# Mutating a minibinder against a putative molybdenum cofactor guanylyltransferase

The target was the putative molybdenum cofactor guanylyltransferase of Neisseria meningitidis serogroup B.

Target sequence: MKTFALILAGGQASRMGGEDKGLALLGGKALIDHVIDRVRPQVSHIAISTNRNLEEYARRSPHIFPDARQWQHFGPLSALCTAANDLQLAAADWLLVVPCDMPYLPDDLVARFETVSKRTPLCNAYYVETPITMHYNIMYIRPQILQSAIPYLFSGMKTLRSWLQQQRARPVRFEFDGHFADLNTQIDLQEG

Starting binder sequence: GPVSDEEFEEAIARIVEPASKQSPEIRAYAIELIITLGELFENLHNEGLRERAEELMGKIGDPELLAEFERLFESIRATAEAQ

Predicted complex (target, then binder):
Amino acid sequence: MKTFALILAGGQASRMGGEDKGLALLGGKALIDHVIDRVRPQVSHIAISTNRNLEEYARRSPHIFPDARQWQHFGPLSALCTAANDLQLAAADWLLVVPCDMPYLPDDLVARFETVSKRTPLCNAYYVETPITMHYNIMYIRPQILQSAIPYLFSGMKTLRSWLQQQRARPVRFEFDGHFADLNTQIDLQEG
Amino acid sequence: GPVSDEEFEEAIARIVEPASKQSPEIRAYAIELIITLGELFENLHNEGLRERAEELMGKIGDPELLAEFERLFESIRATAEAQ
């Protein structure tokens, strides 16, 4: 089974004056490097979606890409619509899609998704559920369903949640929400 | 006149909403045209992509939507001429 990771680093830094969140430091190490360290043992390839600092991200993976021109303004779906035409990602059996700012991801994330996927062989998409919330930005998906993100933009709904619902995605339960903590502002970074 | 990267991106974003209100058939042509124009913008002198864009514009039955596409297409051509 060939699983590739797609790390989403293309979000705009909000109130921190345009700083790239994936390159912000936690304990002297960039957030994306924490994420890479957690997912690399679980996958056979890592791609990074990023719209800035391309030289920096290229040091982490030879497979990086910005949002395609035509998809630049569609929020969280921009990266997925761009990835829909990526031939390298299409070669995977599964994609693990994760954000760049979750440094504590479980080391059995793929294994848990694989176990559930074997029990539900017709399901092409899964996401993380905890007792606290649904993490729709952490997905385990068949690459071919990315093609549906493009026409989905024309349905008037633009969230990952609603796209995953259209794909009939299933939740996979993880009991400790702390593994999915994000570090999103300078307060979190200063404490970490 | 020529179009910047940001102007192209904004023009596409403005087209998506009215295209979403079209029939399923016209939406499918609009999606294919958006993809073709994105590829053309990255390959400004590709005659095959230009011809395909013209063909797809001929399938857009809504005059206001077609006018938006035509304006963007002409801006891309102007960009190609300016190199």

All structures and outcomes here were predicted by computation, and none was tested by experiment.

1. The first variant made D5W/E42Q in the starting binder, the initial template. Binder residues D5, in a loop, and E42, in helix 2, both formed salt bridges with target R69. When these mutations were made, predicted binding went down, and the template was kept. The variant could not be placed reliably on the target. Removing two negative partners of the arginine was the likely cause, though neither mutation could be blamed individually.

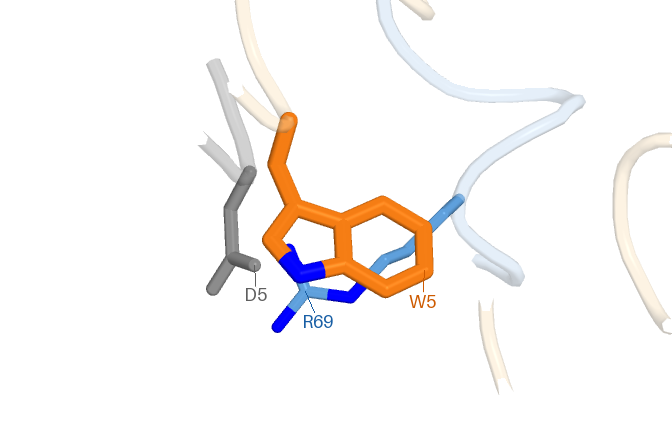
D5W beside target R69, with the old side chain gray, the new one orange and target residues blue, as in all close-ups. Throughout, dashed lines are the polar contacts of just the one model drawn; some don't hold up in repeat predictions, and the text doesn't count them.

2. E9Y replaced a helix 1 glutamate that lay against target R69 and Q72 and paired with the arginine's charge. Adding it was predicted to make binding weaker, so it was dropped. No dependable binding arrangement emerged, perhaps because the ring fitted poorly against this target loop.

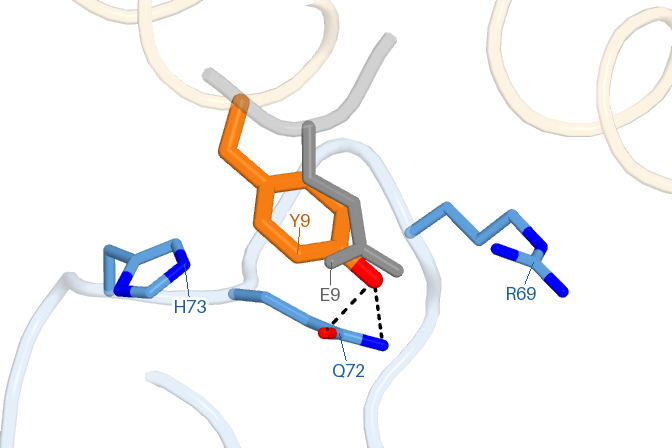
E9Y with target R69, Q72 and H73.

3. E9P replaced the same salt-bridging glutamate. The variant showed better predicted binding and became the template. P9 gave up the salt bridge and rested against target Q72 and H73, while binder F8 gained contact with target Q70. A compact, rigid ring apparently suited this surface better than a long charged side chain.

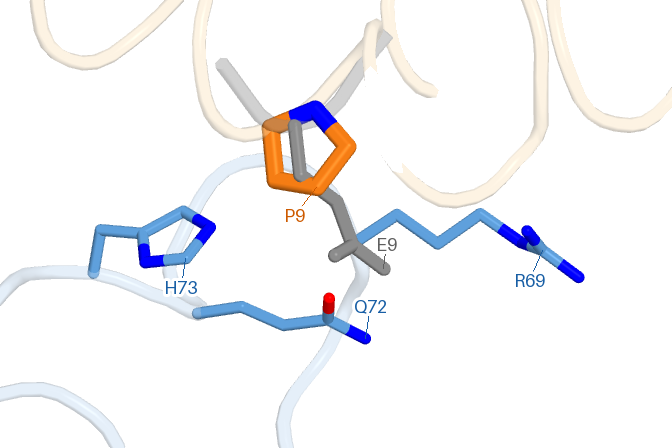
E9P with target R69, Q72 and H73.

4. S20A removed the hydroxyl from a helix 1 serine touching target F154. With it applied, binding was predicted to be maintained, and the template kept serine. A20 still touched F154, suggesting that the hydroxyl contributed little.

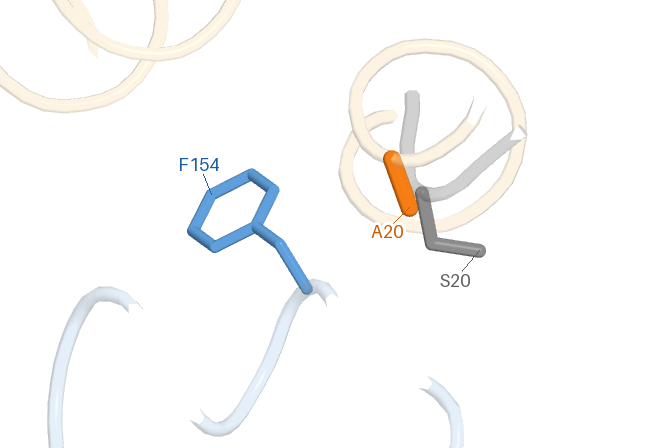
S20A beside target F154.

5. P9Q put glutamine in place of the proline that met target Q72 and H73. When this mutation was made, predicted binding fell sharply, and proline was retained. The complex could not be modelled with confidence. Glutamine presumably lost the ring's fit without restoring glutamate's charge.

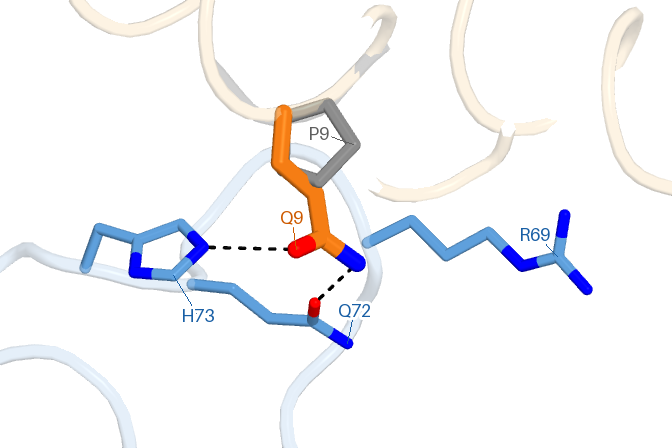
P9Q with target R69, Q72 and H73.

6. P9L exchanged the same proline for leucine. Adding it was expected to make binding much weaker, and the template stood. The binder's placement was again uncertain. Hydrophobicity alone seemed no substitute for proline's shape or backbone constraint.

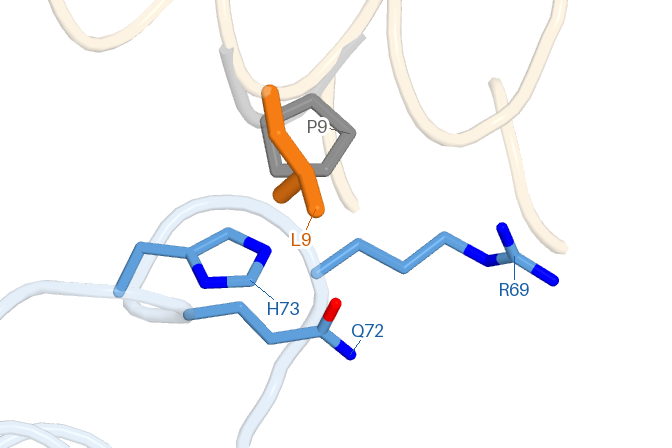
P9L with target R69, Q72 and H73.

7. I35M altered a helix 2 residue that only grazed target Q70 and W71. The variant showed essentially unchanged predicted binding and was not adopted. M35 brushed those residues and target N85, and binder I31 gained contact with target I150. Position 35 was probably too peripheral for this exchange to matter.

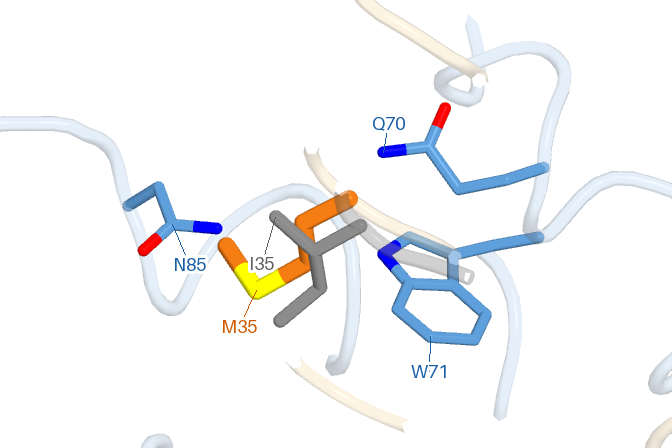
I35M with target Q70, W71 and N85.

8. R27Y/E42W changed two helix 2 residues: R27 lightly touched target F154, and E42 lay against target R69 in a salt bridge. With both applied, predicted binding was greatly reduced, and the pair was discarded. There was no trustworthy structure to interpret. Both variants that replaced E42 fared poorly, hinting that its charge mattered, but each carried a second mutation.

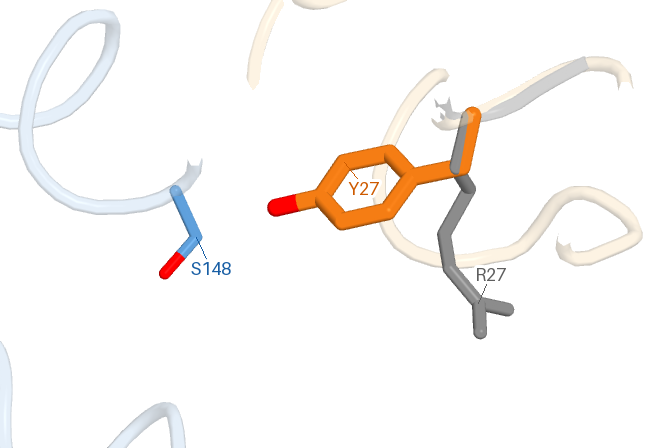
R27Y with target S148, the old binder laid onto the new pose.

9. A13P replaced a helix 1 alanine that scarcely reached target H73 and F74. When it was made, predicted binding went up, and the variant became the template. P13 packed against both aromatic residues, and binder I12 also gained contact with F74. Proline often disrupts helices, but here its ring plausibly filled space that alanine had left open.

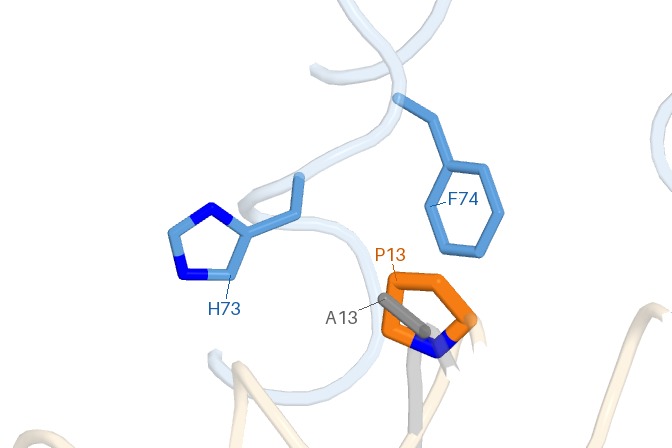
A13P with target H73 and F74.

10. E39A shortened a helix 2 glutamate with no lasting target contact. Adding it was predicted to make binding no different, so it was left out. A39 also stayed clear of the target, which probably explained the result. Binder P9 lost its contact with target H73 at no evident cost.

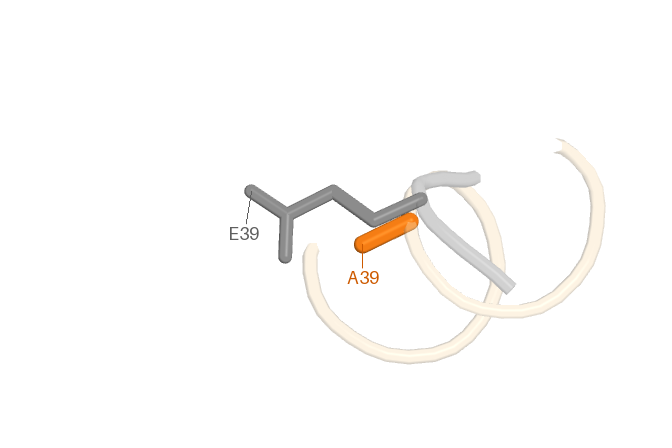
E39A, with no target residue close enough to draw.

11. D5Y/P13V replaced the loop aspartate paired with target R69 and the proline lying on target H73 and F74. The variant showed poorer predicted binding and was set aside. Y5 touched R69, with a hydrogen bond replacing the salt bridge, and V13 still met both rings. However, binder P9, E10 and E42 lost their packing against target Q72, H73 and R69, respectively. The missing charge, the missing proline or both could have loosened the fit.

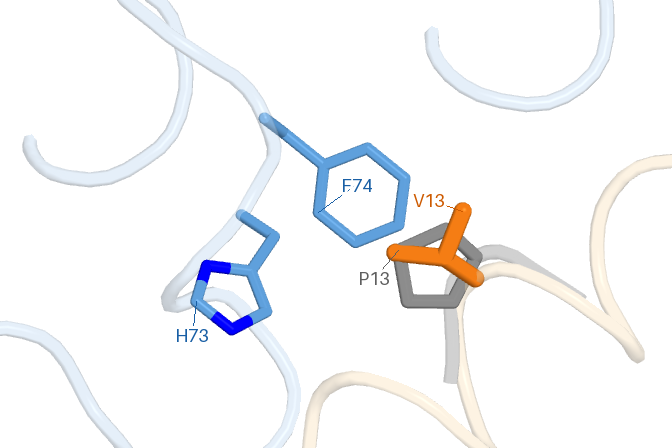
P13V with target H73 and F74.

12. P13R changed only the proline against target H73 and F74. With it applied, modelled binding was reduced, and P13 stayed. R13 touched both residues and hydrogen-bonded to the H73 backbone, but binder P9 and E10 lost contact with H73, as did binder I12 with F74. Proline therefore seemed to help seat its neighbours, a benefit that the new hydrogen bond did not replace.

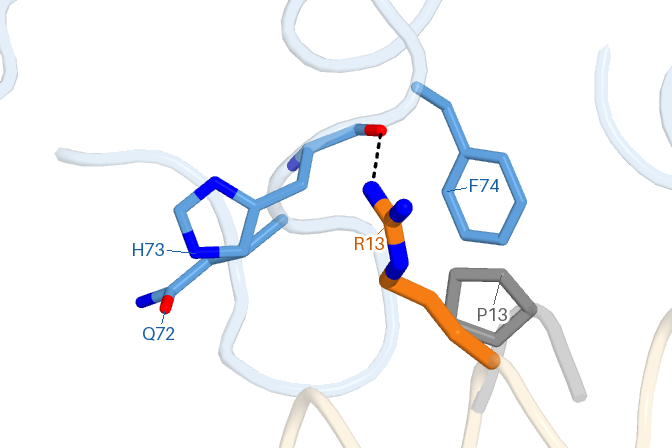
P13R with target Q72, H73 and F74.

13. I34V trimmed a helix 2 side chain nestled against target Q70, W71 and F154. When this mutation was made, predicted binding rose, and it was carried forward. V34 kept the same partners, while target F154 gained contact with binder A30 and lost it with binder S20. The smaller hydrophobic residue may have let helix 2 settle closer.

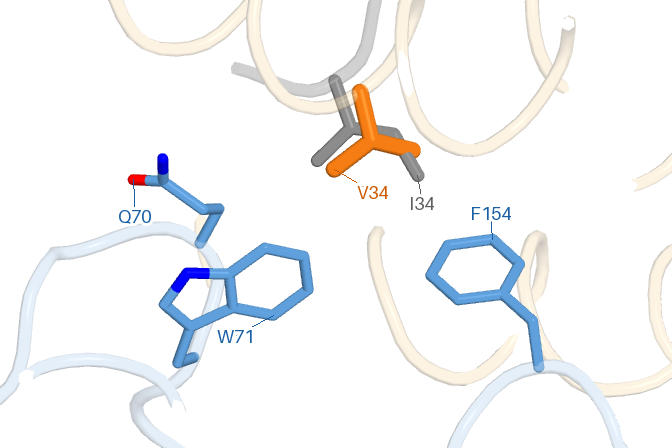
I34V with target Q70, W71 and F154.

14. F41Y put a hydroxyl on the helix 2 ring resting against target R69. Adding it was expected to leave binding about the same, and the template kept phenylalanine. Y41 made the same contact, so the shared aromatic ring was probably sufficient.

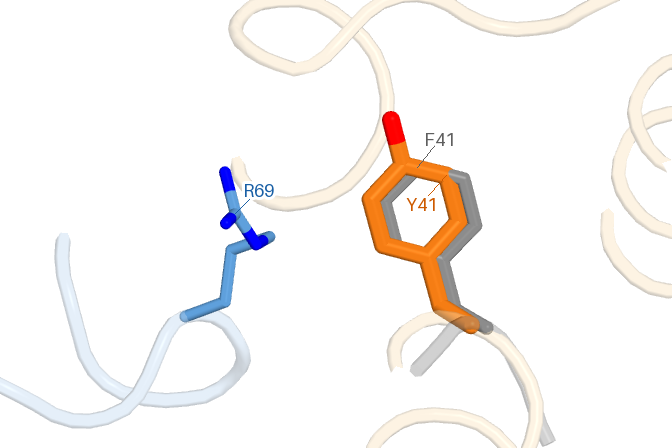
F41Y beside target R69.

15. E25A/I76L altered residues in helices 2 and 4, neither in sustained contact with the target. The variant showed about the same predicted binding and was not kept. Neither new residue engaged the target. Binder P9, A30 and I31 lost contact with target H73, F154 and I150, respectively, suggesting that these particular contacts were marginal.

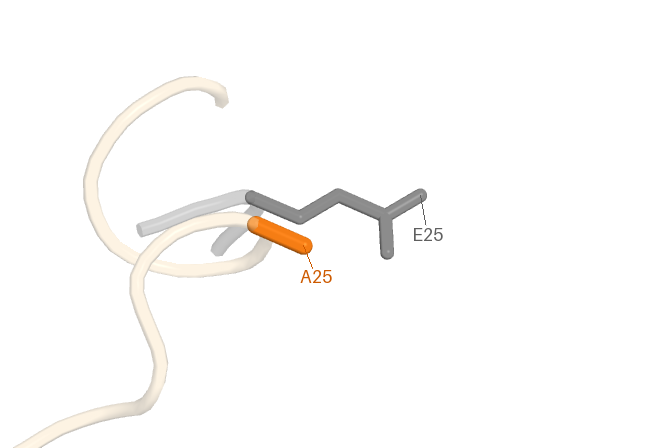
E25A, with no target residue close enough to draw.

16. D62N/E68L neutralized two acidic residues, one in a loop and one in helix 4, that made no persistent target contact. With the pair applied, predicted binding was slightly enhanced, and the variant became the template. N62 and L68 likewise stayed off the interface, although binder S20 regained contact with target F154. The contacts did not clearly explain the small gain, and neither mutation could be credited alone.

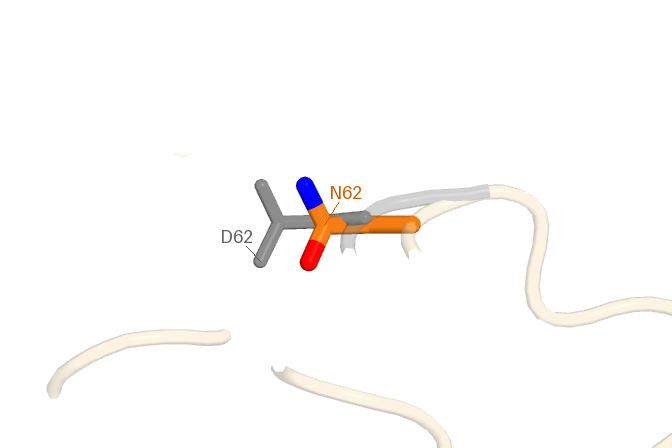
D62N, with no target residue close enough to draw.

17. P9N replaced the proline that now touched target R69, Q72 and H73. When it was made, predicted binding went down, and proline was retained. N9 lay against R69 and hydrogen-bonded to it and to Q72, while the backbone of binder I35 hydrogen-bonded to target Q70. Binder F8 and A30, however, lost contact with target Q70 and F154, respectively. The added polar bonds apparently could not compensate for the fit that proline supported.

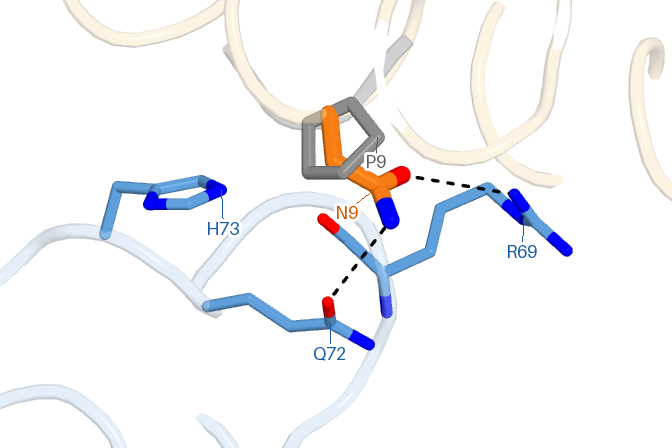
P9N with target R69, Q72 and H73.

18. E10S shortened a helix 1 glutamate lying against target H73. Adding it was predicted to make no real difference to binding, and the template was unchanged. S10 only skimmed H73, and binder A30 lost contact with target F154, so neither contact appeared essential.

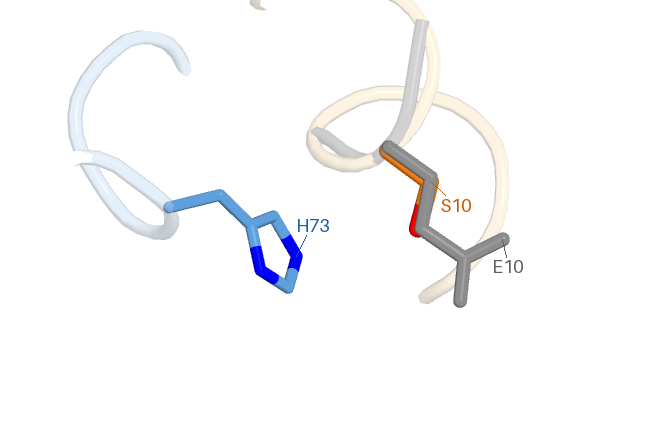
E10S beside target H73.

The best design was variant 16, which carried E9P/A13P/I34V/D62N/E68L. It was predicted to bind far better than the starting binder, and its interface was modelled with confidence.

Final binder sequence: GPVSDEEFPEAIPRIVEPASKQSPEIRAYAIELVITLGELFENLHNEGLRERAEELMGKIGNPELLALFERLFESIRATAEAQ

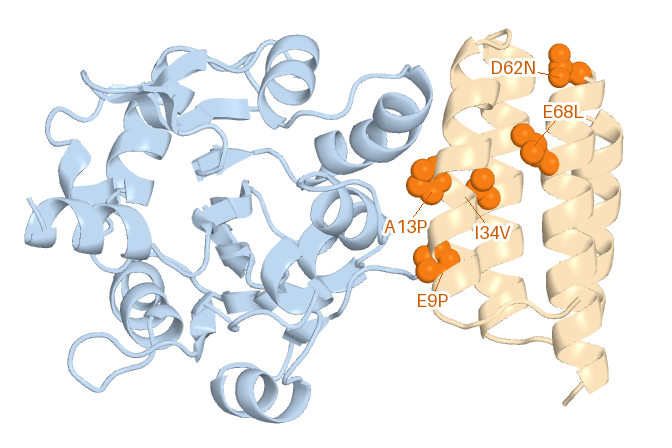
The final complex, with the target pale blue, the binder pale orange and side chains that differ from the start as orange spheres.

The predictions favored a binder whose first two helices fitted closely against the target's R69–F74 loop and the helical patch around target F154. The clearest preference was for proline at binder positions 9 and 13, which together covered target R69, Q72, H73 and F74. Valine was preferred to isoleucine at position 34, against target Q70, W71 and F154. Binder F8, I12, V16, A19, A30 and I31 supplied further nonpolar packing, although none was mutated. Around target R69, the predictions favored keeping acidic residues at binder positions 5 and 42, on evidence from double mutations only, and accepted either phenylalanine or tyrosine at position 41.

The substitutions tried at binder positions 10, 20, 25, 35, 39 and 76 mattered little, and D62N/E68L brought only a slight predicted gain. The predictions argued against replacing either proline, whether with a larger hydrophobic residue or a hydrogen-bonding one, and against combinations that removed the acidic partners of target R69.